# Nanobody design against a PepSY domain-containing protein

The target is a PepSY domain-containing protein from Sulfolobaceae.

Target sequence, possibly a single domain: MDEEIKSITISTLKKLIGDFDINTLEIKFYQSFKDRYDIYGKFQNKDGVYEFAISVDKKGNIKRDHVNLITPRKVIDEIDKKVHSE

Starting nanobody, numbered sequentially along the chain: QWQLVESGGGLVQAGGSLRLSCTASGRTSRIGATGWYRQTAGNEREWVAYILSDGGTLYADSVKGRFTISRDNAKNTVYLQMNSLKPEDTAVYYCAALWRSSDPEHRGQIAYSWGQGTPVTVSS

Backbone model:
Amino acid sequence: MDEEIKSITISTLKKLIGDFDINTLEIKFYQSFKDRYDIYGKFQNKDGVYEFAISVDKKGNIKRDHVNLITPRKVIDEIDKKVHSE
Amino acid sequence: QWQLVESGGGLVQAGGSLRLSCTASGRTSRIGATGWYRQTAGNEREWVAYILSDGGTLYADSVKGRFTISRDNAKNTVYLQMNSLKPEDTAVYYCAALWRSSDPEHRGQIAYSWGQGTPVTVSS
Repeated sequence: MDEEIKSITISTLKKLIGDFDINTLEIKFYQSFKDRYDIYGKFQNKDGVYEFAISVDKKGNIKRDHVNLITPRKVIDEIDKKVHSE
Repeated sequence: QWQLVESGGGLVQAGGSLRLSCTASGRTSRIGATGWYRQTAGNEREWVAYILSDGGTLYADSVKGRFTISRDNAKNTVYLQMNSLKPEDTAVYYCAALWRSSDPEHRGQIAYSWGQGTPVTVSS
């Protein structure tokens, strides 16, 4: 839907954490201000689920870079194993 | 479906110990994992420890060897024993129950249920 926000998010996250699974990217909320974008969401890579809150100004500078692993991969695998056994 | 209540937080000197409790009530059978998270002022939540349905445990590197997670199934309670506490352990500690969402809008996502939080302050 908003390809500019998606592009900014992907490029910013690659700078911060490296490669990740773009198909798992979920932008939960964003706001466009006069001077910046504030973007919140989740994504996954081999380590697990990450939650992020980033701010990028209109010149491309990163003003907020909170990116945290919130769920390790081993936990995801165990949750998925329980789903199959039920 | 379920509710989580934390307890056991408080003020403790560096080097001390605390035991946090998380009691679940309601329909807990769908919970895939229970864990502890913590959040310091101005920062995002970080995971601390998990206990898995098979009894396996995981710890964040920053707490490994100092914290122990355990479960009492008869009481529907998960414990976090925190030893050798450091000022950097100061945070609000949250119990979390994790499960795979079956909601069509959120299919494939990990769902989180949070307790109210229990503050822990470690003074030097």

All structures and binding outcomes here are computed predictions, not measurements.

## The CDR loops and the target's 70–82 stretch

Step 1. What does Ile31Trp + Tyr50Met do to the starting nanobody, the first reference?

Result: Computed binding holds level, and the reference stays. In CDR1, Trp31 loses the backbone hydrogen bond that Ile31 makes with target Lys82. In CDR2, Met50 still rests on target Val75 but gives up tyrosine's contact with Pro72 and its hydrogen bond to the Ile70 backbone. New packing and a backbone hydrogen bond between binder Asp54 and target Glu78 may compensate.

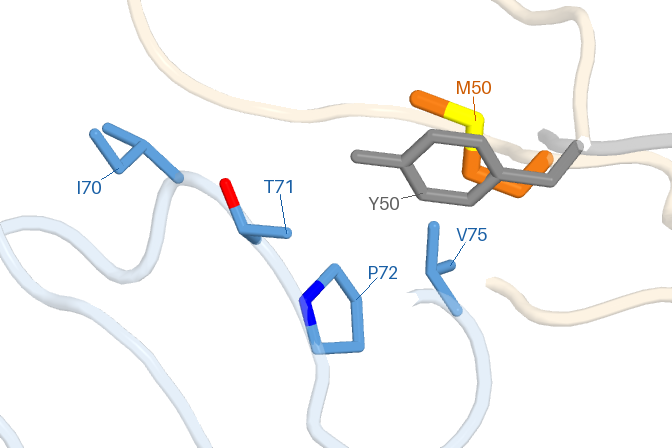
Tyr50Met, with the old side chain gray, the new one orange, and target Ile70, Thr71, Pro72 and Val75 blue. Each close-up shows one of several predicted models, with close polar atoms joined by dashes; the text goes by what most predictions agree on, which may be fewer bonds.

Step 2. How does Asp54Asn + Tyr112Leu fare?

Result: It underperforms in silico and cannot be placed reliably on the target. Asn54 removes a negative charge near target Glu78, which seems harmless, while Leu112 in CDR3 lacks both tyrosine's ring and its hydroxyl for bonding to target Thr71. Leucine is the likelier culprit, though neither change is tested alone.

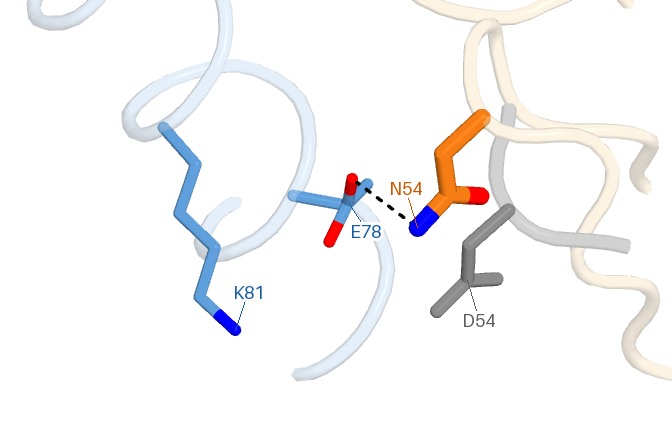
Asp54Asn beside target Glu78 and Lys81.

Step 3. What follows from Ala33Arg + Leu58Tyr?

Result: A predicted loss, with no dependable model of the complex. Binder Ala33 sits against target Ile79, and binder Leu58 against target Pro72 and Lys74. Both replacements are larger and may crowd the interface, with arginine also bringing charge to a hydrophobic spot.

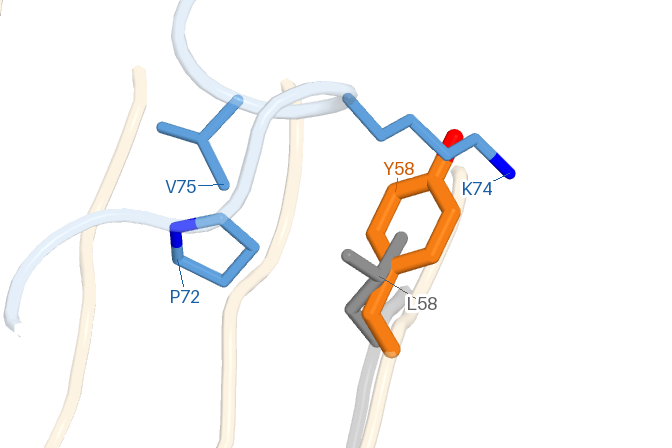
Leu58Tyr overlaid on the reference pose, near target Pro72, Lys74 and Val75.

## CDR3 and CDR2 across the target's strands and helices

Step 4. What does Gln109Arg do alone?

Result: Computed binding goes up, and this design becomes the reference. Binder Gln109 only grazes target Glu26, whereas the longer, positive arginine lies against it and forms a salt bridge, the probable source of the gain. Binder Gly108 also acquires a backbone hydrogen bond to target Gln44, and binder Arg100 meets target Val83.

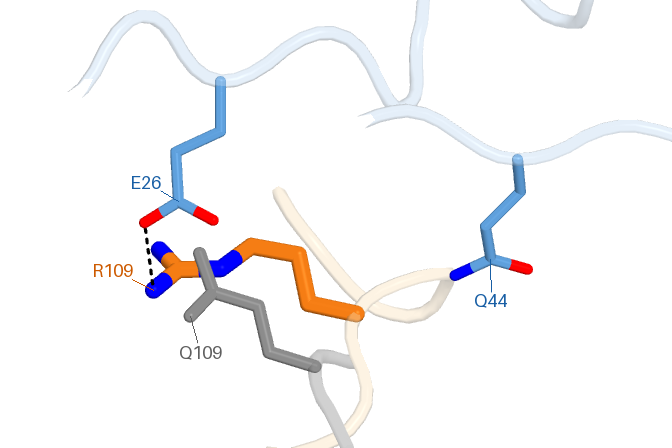
Gln109Arg with target Glu26 and Gln44.

Step 5. How does Leu52Tyr + Tyr112Arg compare?

Result: It is predicted to bind far more weakly, and its placement is uncertain. In the reference, Leu52 touches target Val75 and Glu78, while Tyr112 hydrogen-bonds to target Thr71. A flexible, charged arginine may substitute poorly for the ring at 112, but Tyr52 could share the blame.

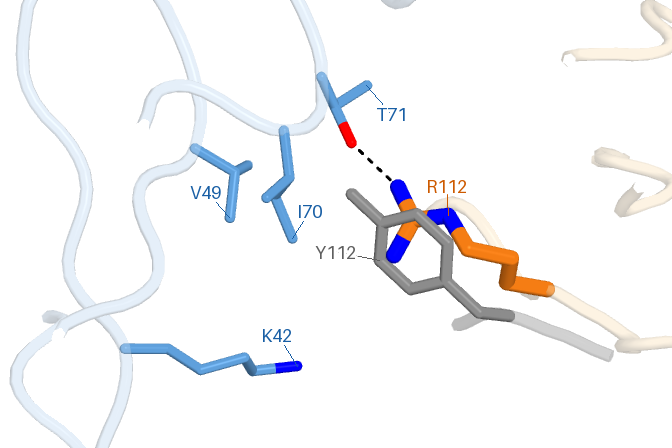
Tyr112Arg among target Lys42, Val49, Ile70 and Thr71.

Step 6. What happens with Leu58Asp?

Result: Computed binding drops steeply, leaving no trustworthy pose. Binder Leu58 leans on target Lys74, so an acid might seem a natural match. However, much of lysine's side chain is hydrocarbon, and the outcome suggests that leucine's nonpolar contact matters more than an opposite charge.

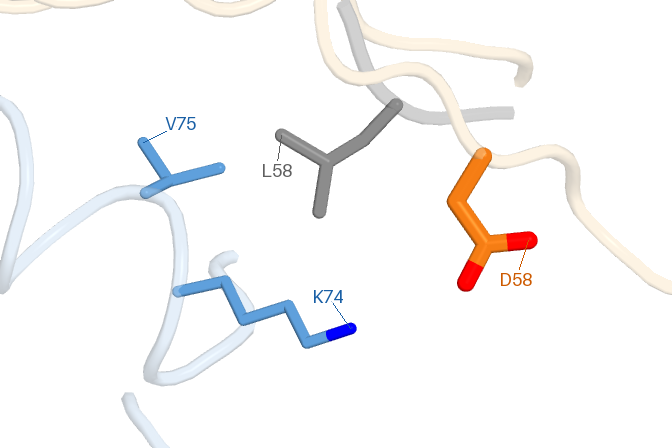
Leu58Asp next to target Lys74 and Val75.

Step 7. What is the effect of Tyr50Lys + Leu98Phe?

Result: A large predicted loss, with the binding geometry unresolved. Binder Tyr50 covers target Pro72 and Val75 and bonds to the Ile70 backbone, while binder Leu98 meets target Ile79. Lysine may bury a charge in this hydrophobic patch, and phenylalanine may be too bulky.

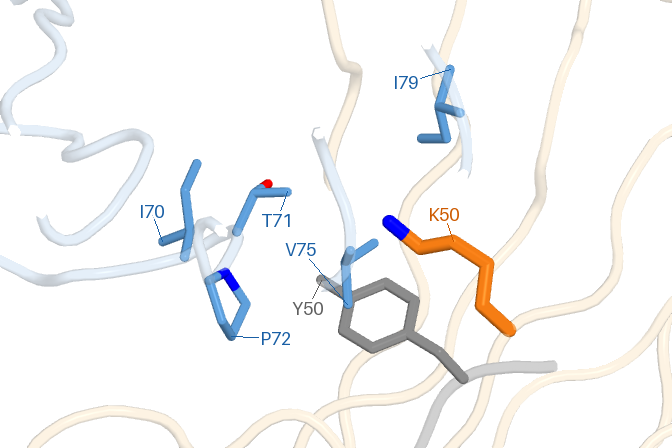
Tyr50Lys with target Ile70, Thr71, Pro72, Val75 and Ile79.

Step 8. How does the nanobody respond to Leu98Gly + Arg100Leu?

Result: It underperforms badly in silico, and no reliable complex emerges. Gly98 has no side chain to offer target Ile79. Leu100 cannot reproduce arginine's salt bridge with target Asp80 and may also miss Val83. Either change could explain the drop.

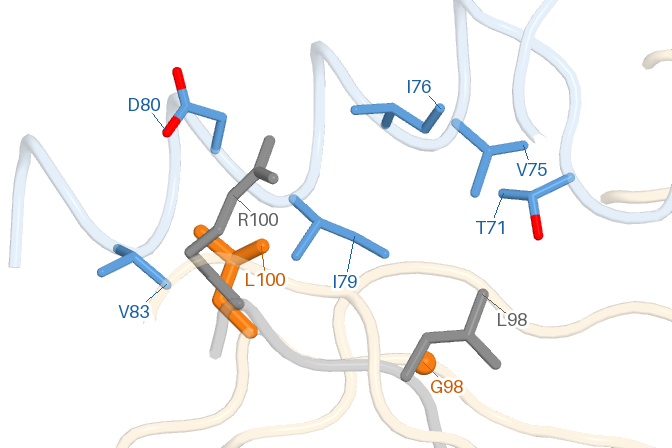
Leu98Gly + Arg100Leu facing target Ile76, Ile79, Asp80 and Val83.

Step 9. What comes of Asp54Ser + Gly108Arg?

Result: The design is predicted to bind more tightly, so both changes join Arg109 in the reference. Ser54 replaces a like-charge encounter with target Glu78 with a hydrogen bond. Arg108 keeps the backbone bond to target Gln44 and adds a salt bridge to Asp21. Binder Tyr50 also gains packing and a hydrogen bond with target Thr71. Both changes suit their acidic neighbours, and the credit cannot be divided.

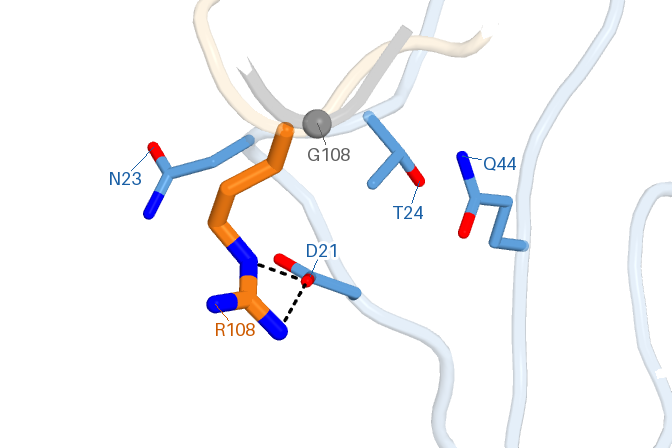
Gly108Arg near target Asp21, Asn23, Thr24 and Gln44.

## Around target Ile70, Pro72 and Ile79

Step 10. What does Tyr112Phe do?

Result: Predicted binding is about the same, and the reference keeps tyrosine. Phe112 loses the hydrogen bond to target Thr71 but still nestles against Lys42, Val49 and Ile70. The ring therefore appears to matter more than the hydroxyl.

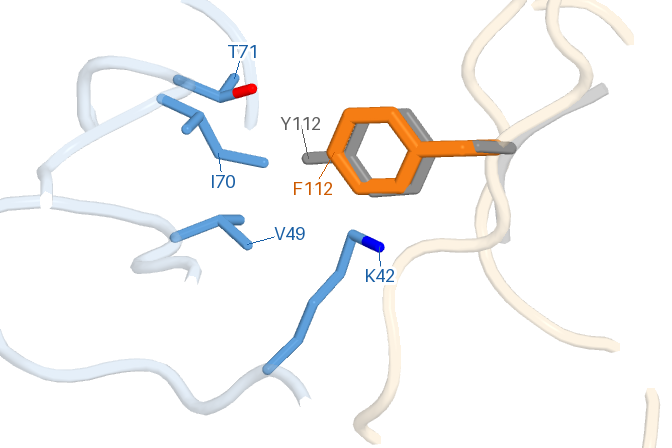
Tyr112Phe against target Lys42, Val49, Ile70 and Thr71.

Step 11. Where does Tyr50Lys + Leu52Asn lead?

Result: Computed binding falls sharply, and the pose becomes uncertain. The pair removes the binder's Tyr50 ring from target Thr71, Pro72 and Val75, along with its hydrogen bonds to Ile70 and Thr71. It also takes binder Leu52 off target Val75 and Glu78. Polar replacements probably cover Val75 poorly.

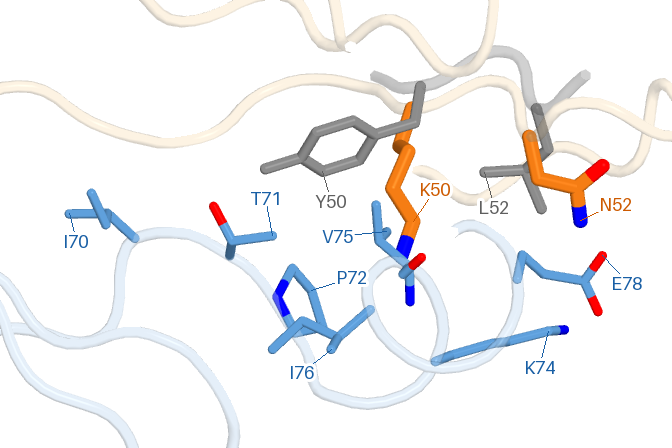
Tyr50Lys + Leu52Asn overlaid on the reference pose, with target Ile70, Pro72, Val75 and Glu78.

Step 12. What about Ile31Trp + Leu98His?

Result: A large predicted loss, without a credible docked structure. Binder Ile31 hardly reaches target Lys82 by now, and Trp31 is tolerated in step 1. Suspicion thus falls on His98, which puts a polar ring where leucine meets target Ile79.

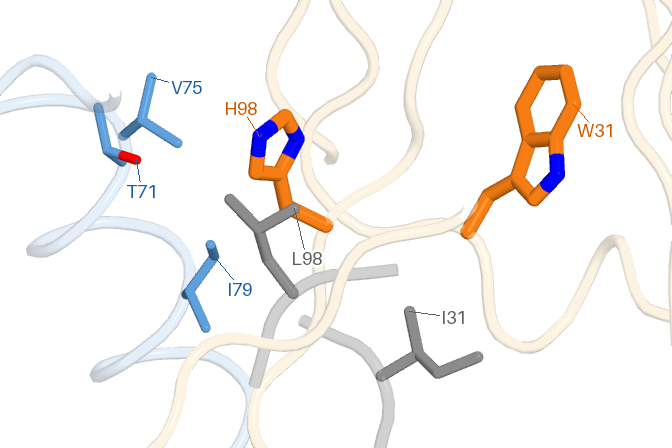
Ile31Trp + Leu98His with target Thr71, Val75 and Ile79.

Step 13. How does Leu58Glu + Tyr112Arg perform?

Result: It is predicted to bind much more weakly, in no well-defined orientation. Glu58 puts an acid where leucine now touches target Pro72. Arg112 would bring positive charge beside target Lys42 and the hydrophobic Val49 and Ile70. Either could be costly, consistent with steps 5 and 6.

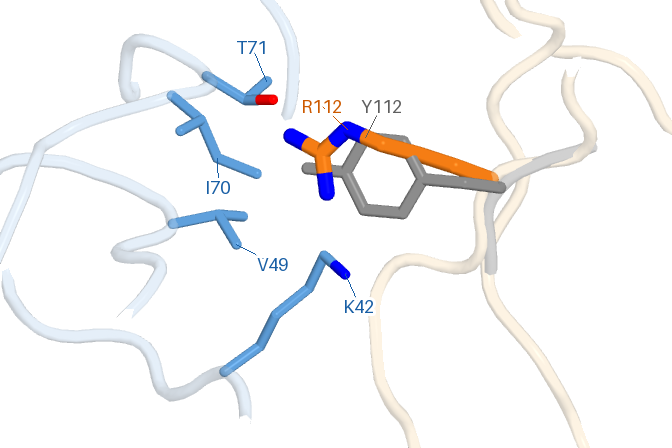
Tyr112Arg overlaid on the reference pose, among target Lys42, Val49, Ile70 and Thr71.

## The target's 74–82 helix and the middle of CDR3

Step 14. What does Leu52Phe + Ser53Ala bring?

Result: It outperforms the reference in silico and replaces it. Phe52 touches target Val75 and Glu78 as leucine does, and Ala53, like serine, only brushes target Lys82. Binder Leu58 shifts from target Pro72 to Lys74, and binder Tyr50 loses its contacts with target Thr71. The broader ring may cover the helix better, but the contacts do not clearly explain the gain or single out either change.

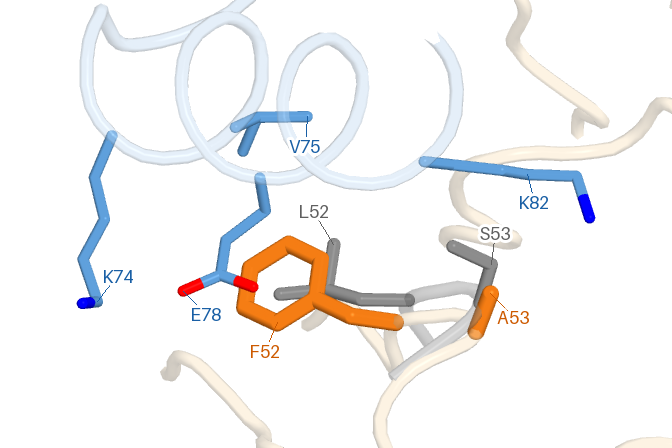
Leu52Phe + Ser53Ala beside target Lys74, Val75, Glu78 and Lys82.

Step 15. What is the outcome of Glu105Arg?

Result: Computed binding is essentially unchanged, and the change is not kept. Neither side chain at binder position 105 makes lasting contact with the target, which probably explains why reversing the charge matters little. Binder Arg109 picks up a contact with target Thr24, without evident benefit.

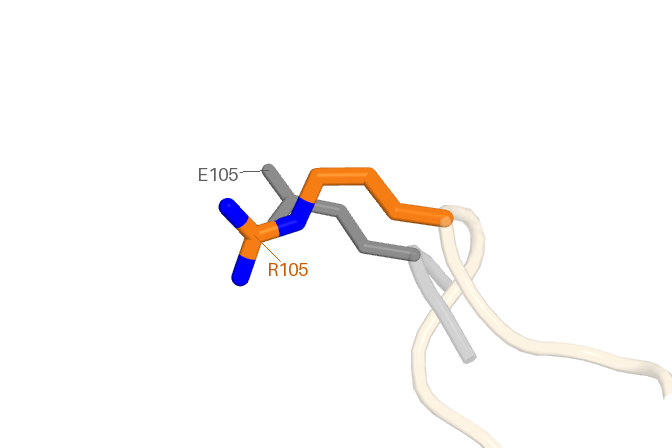
Glu105Arg, with no target residue close enough to draw.

Step 16. How does Ile31Gln + Phe52Ile turn out?

Result: A large predicted loss, so the reference stands. Binder position 31 remains at the fringe of target Lys82, while Ile52 keeps target Glu78 but loses Val75. Elsewhere, binder Ile110 leaves target Ile79, binder Leu58 moves from target Lys74 to Pro72, and binder Tyr50 regains target Thr71. Reduced hydrophobic coverage of the helix is a plausible cause, though Gln31 may contribute.

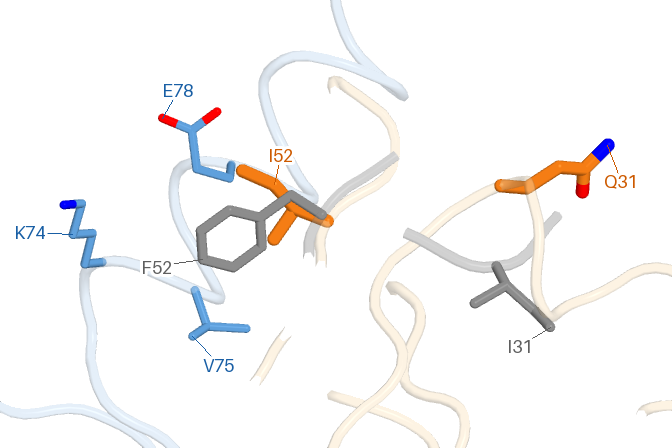
Ile31Gln + Phe52Ile with target Lys74, Val75 and Glu78.

## The whole interface

The best design comes from step 14 and carries Leu52Phe + Ser53Ala + Asp54Ser + Gly108Arg + Gln109Arg. It far outperforms the starting nanobody in silico, and its interface is modelled with moderate confidence.

Final sequence: QWQLVESGGGLVQAGGSLRLSCTASGRTSRIGATGWYRQTAGNEREWVAYIFASGGTLYADSVKGRFTISRDNAKNTVYLQMNSLKPEDTAVYYCAALWRSSDPEHRRRIAYSWGQGTPVTVSS

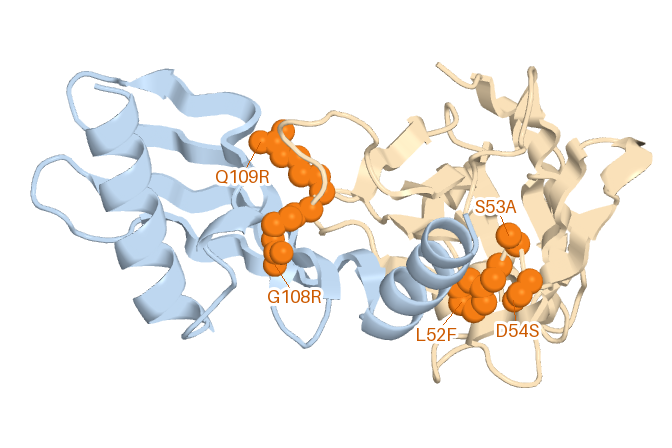
The final complex, with the target pale blue, the binder pale orange and the side chains that differ from the start as orange spheres.

What does this target want from a binder?

The predictions favor nonpolar coverage of target Pro72 and the helix that follows. On the binder, that means Trp47, Tyr50, Phe52 and Leu58 around target Pro72, Lys74 and Val75, and Ala33, Leu98 and Ile110 around target Ile79. Binder Tyr37 and Tyr50 hydrogen-bond to the target's Ile70 backbone, although methionine appears tolerable at 50. Either tyrosine or phenylalanine serves at binder position 112. The roles of Tyr37, Trp47 and Ile110 rest on modelled contacts alone.

Around this core, the predictions favor partners for the target's acids: binder Arg109 for Glu26, Arg108 for Asp21, Arg100 for Asp80, and a small, neutral hydrogen-bond donor, Ser54, for Glu78. Only Arg109 has its benefit isolated by a single change.

They disfavor an acid at binder position 58. With less certainty, because the evidence comes from paired changes, they also argue against arginine at 33, lysine at 50, tyrosine, asparagine or isoleucine at 52, replacing Leu98 or Arg100, and losing the aromatic ring at 112.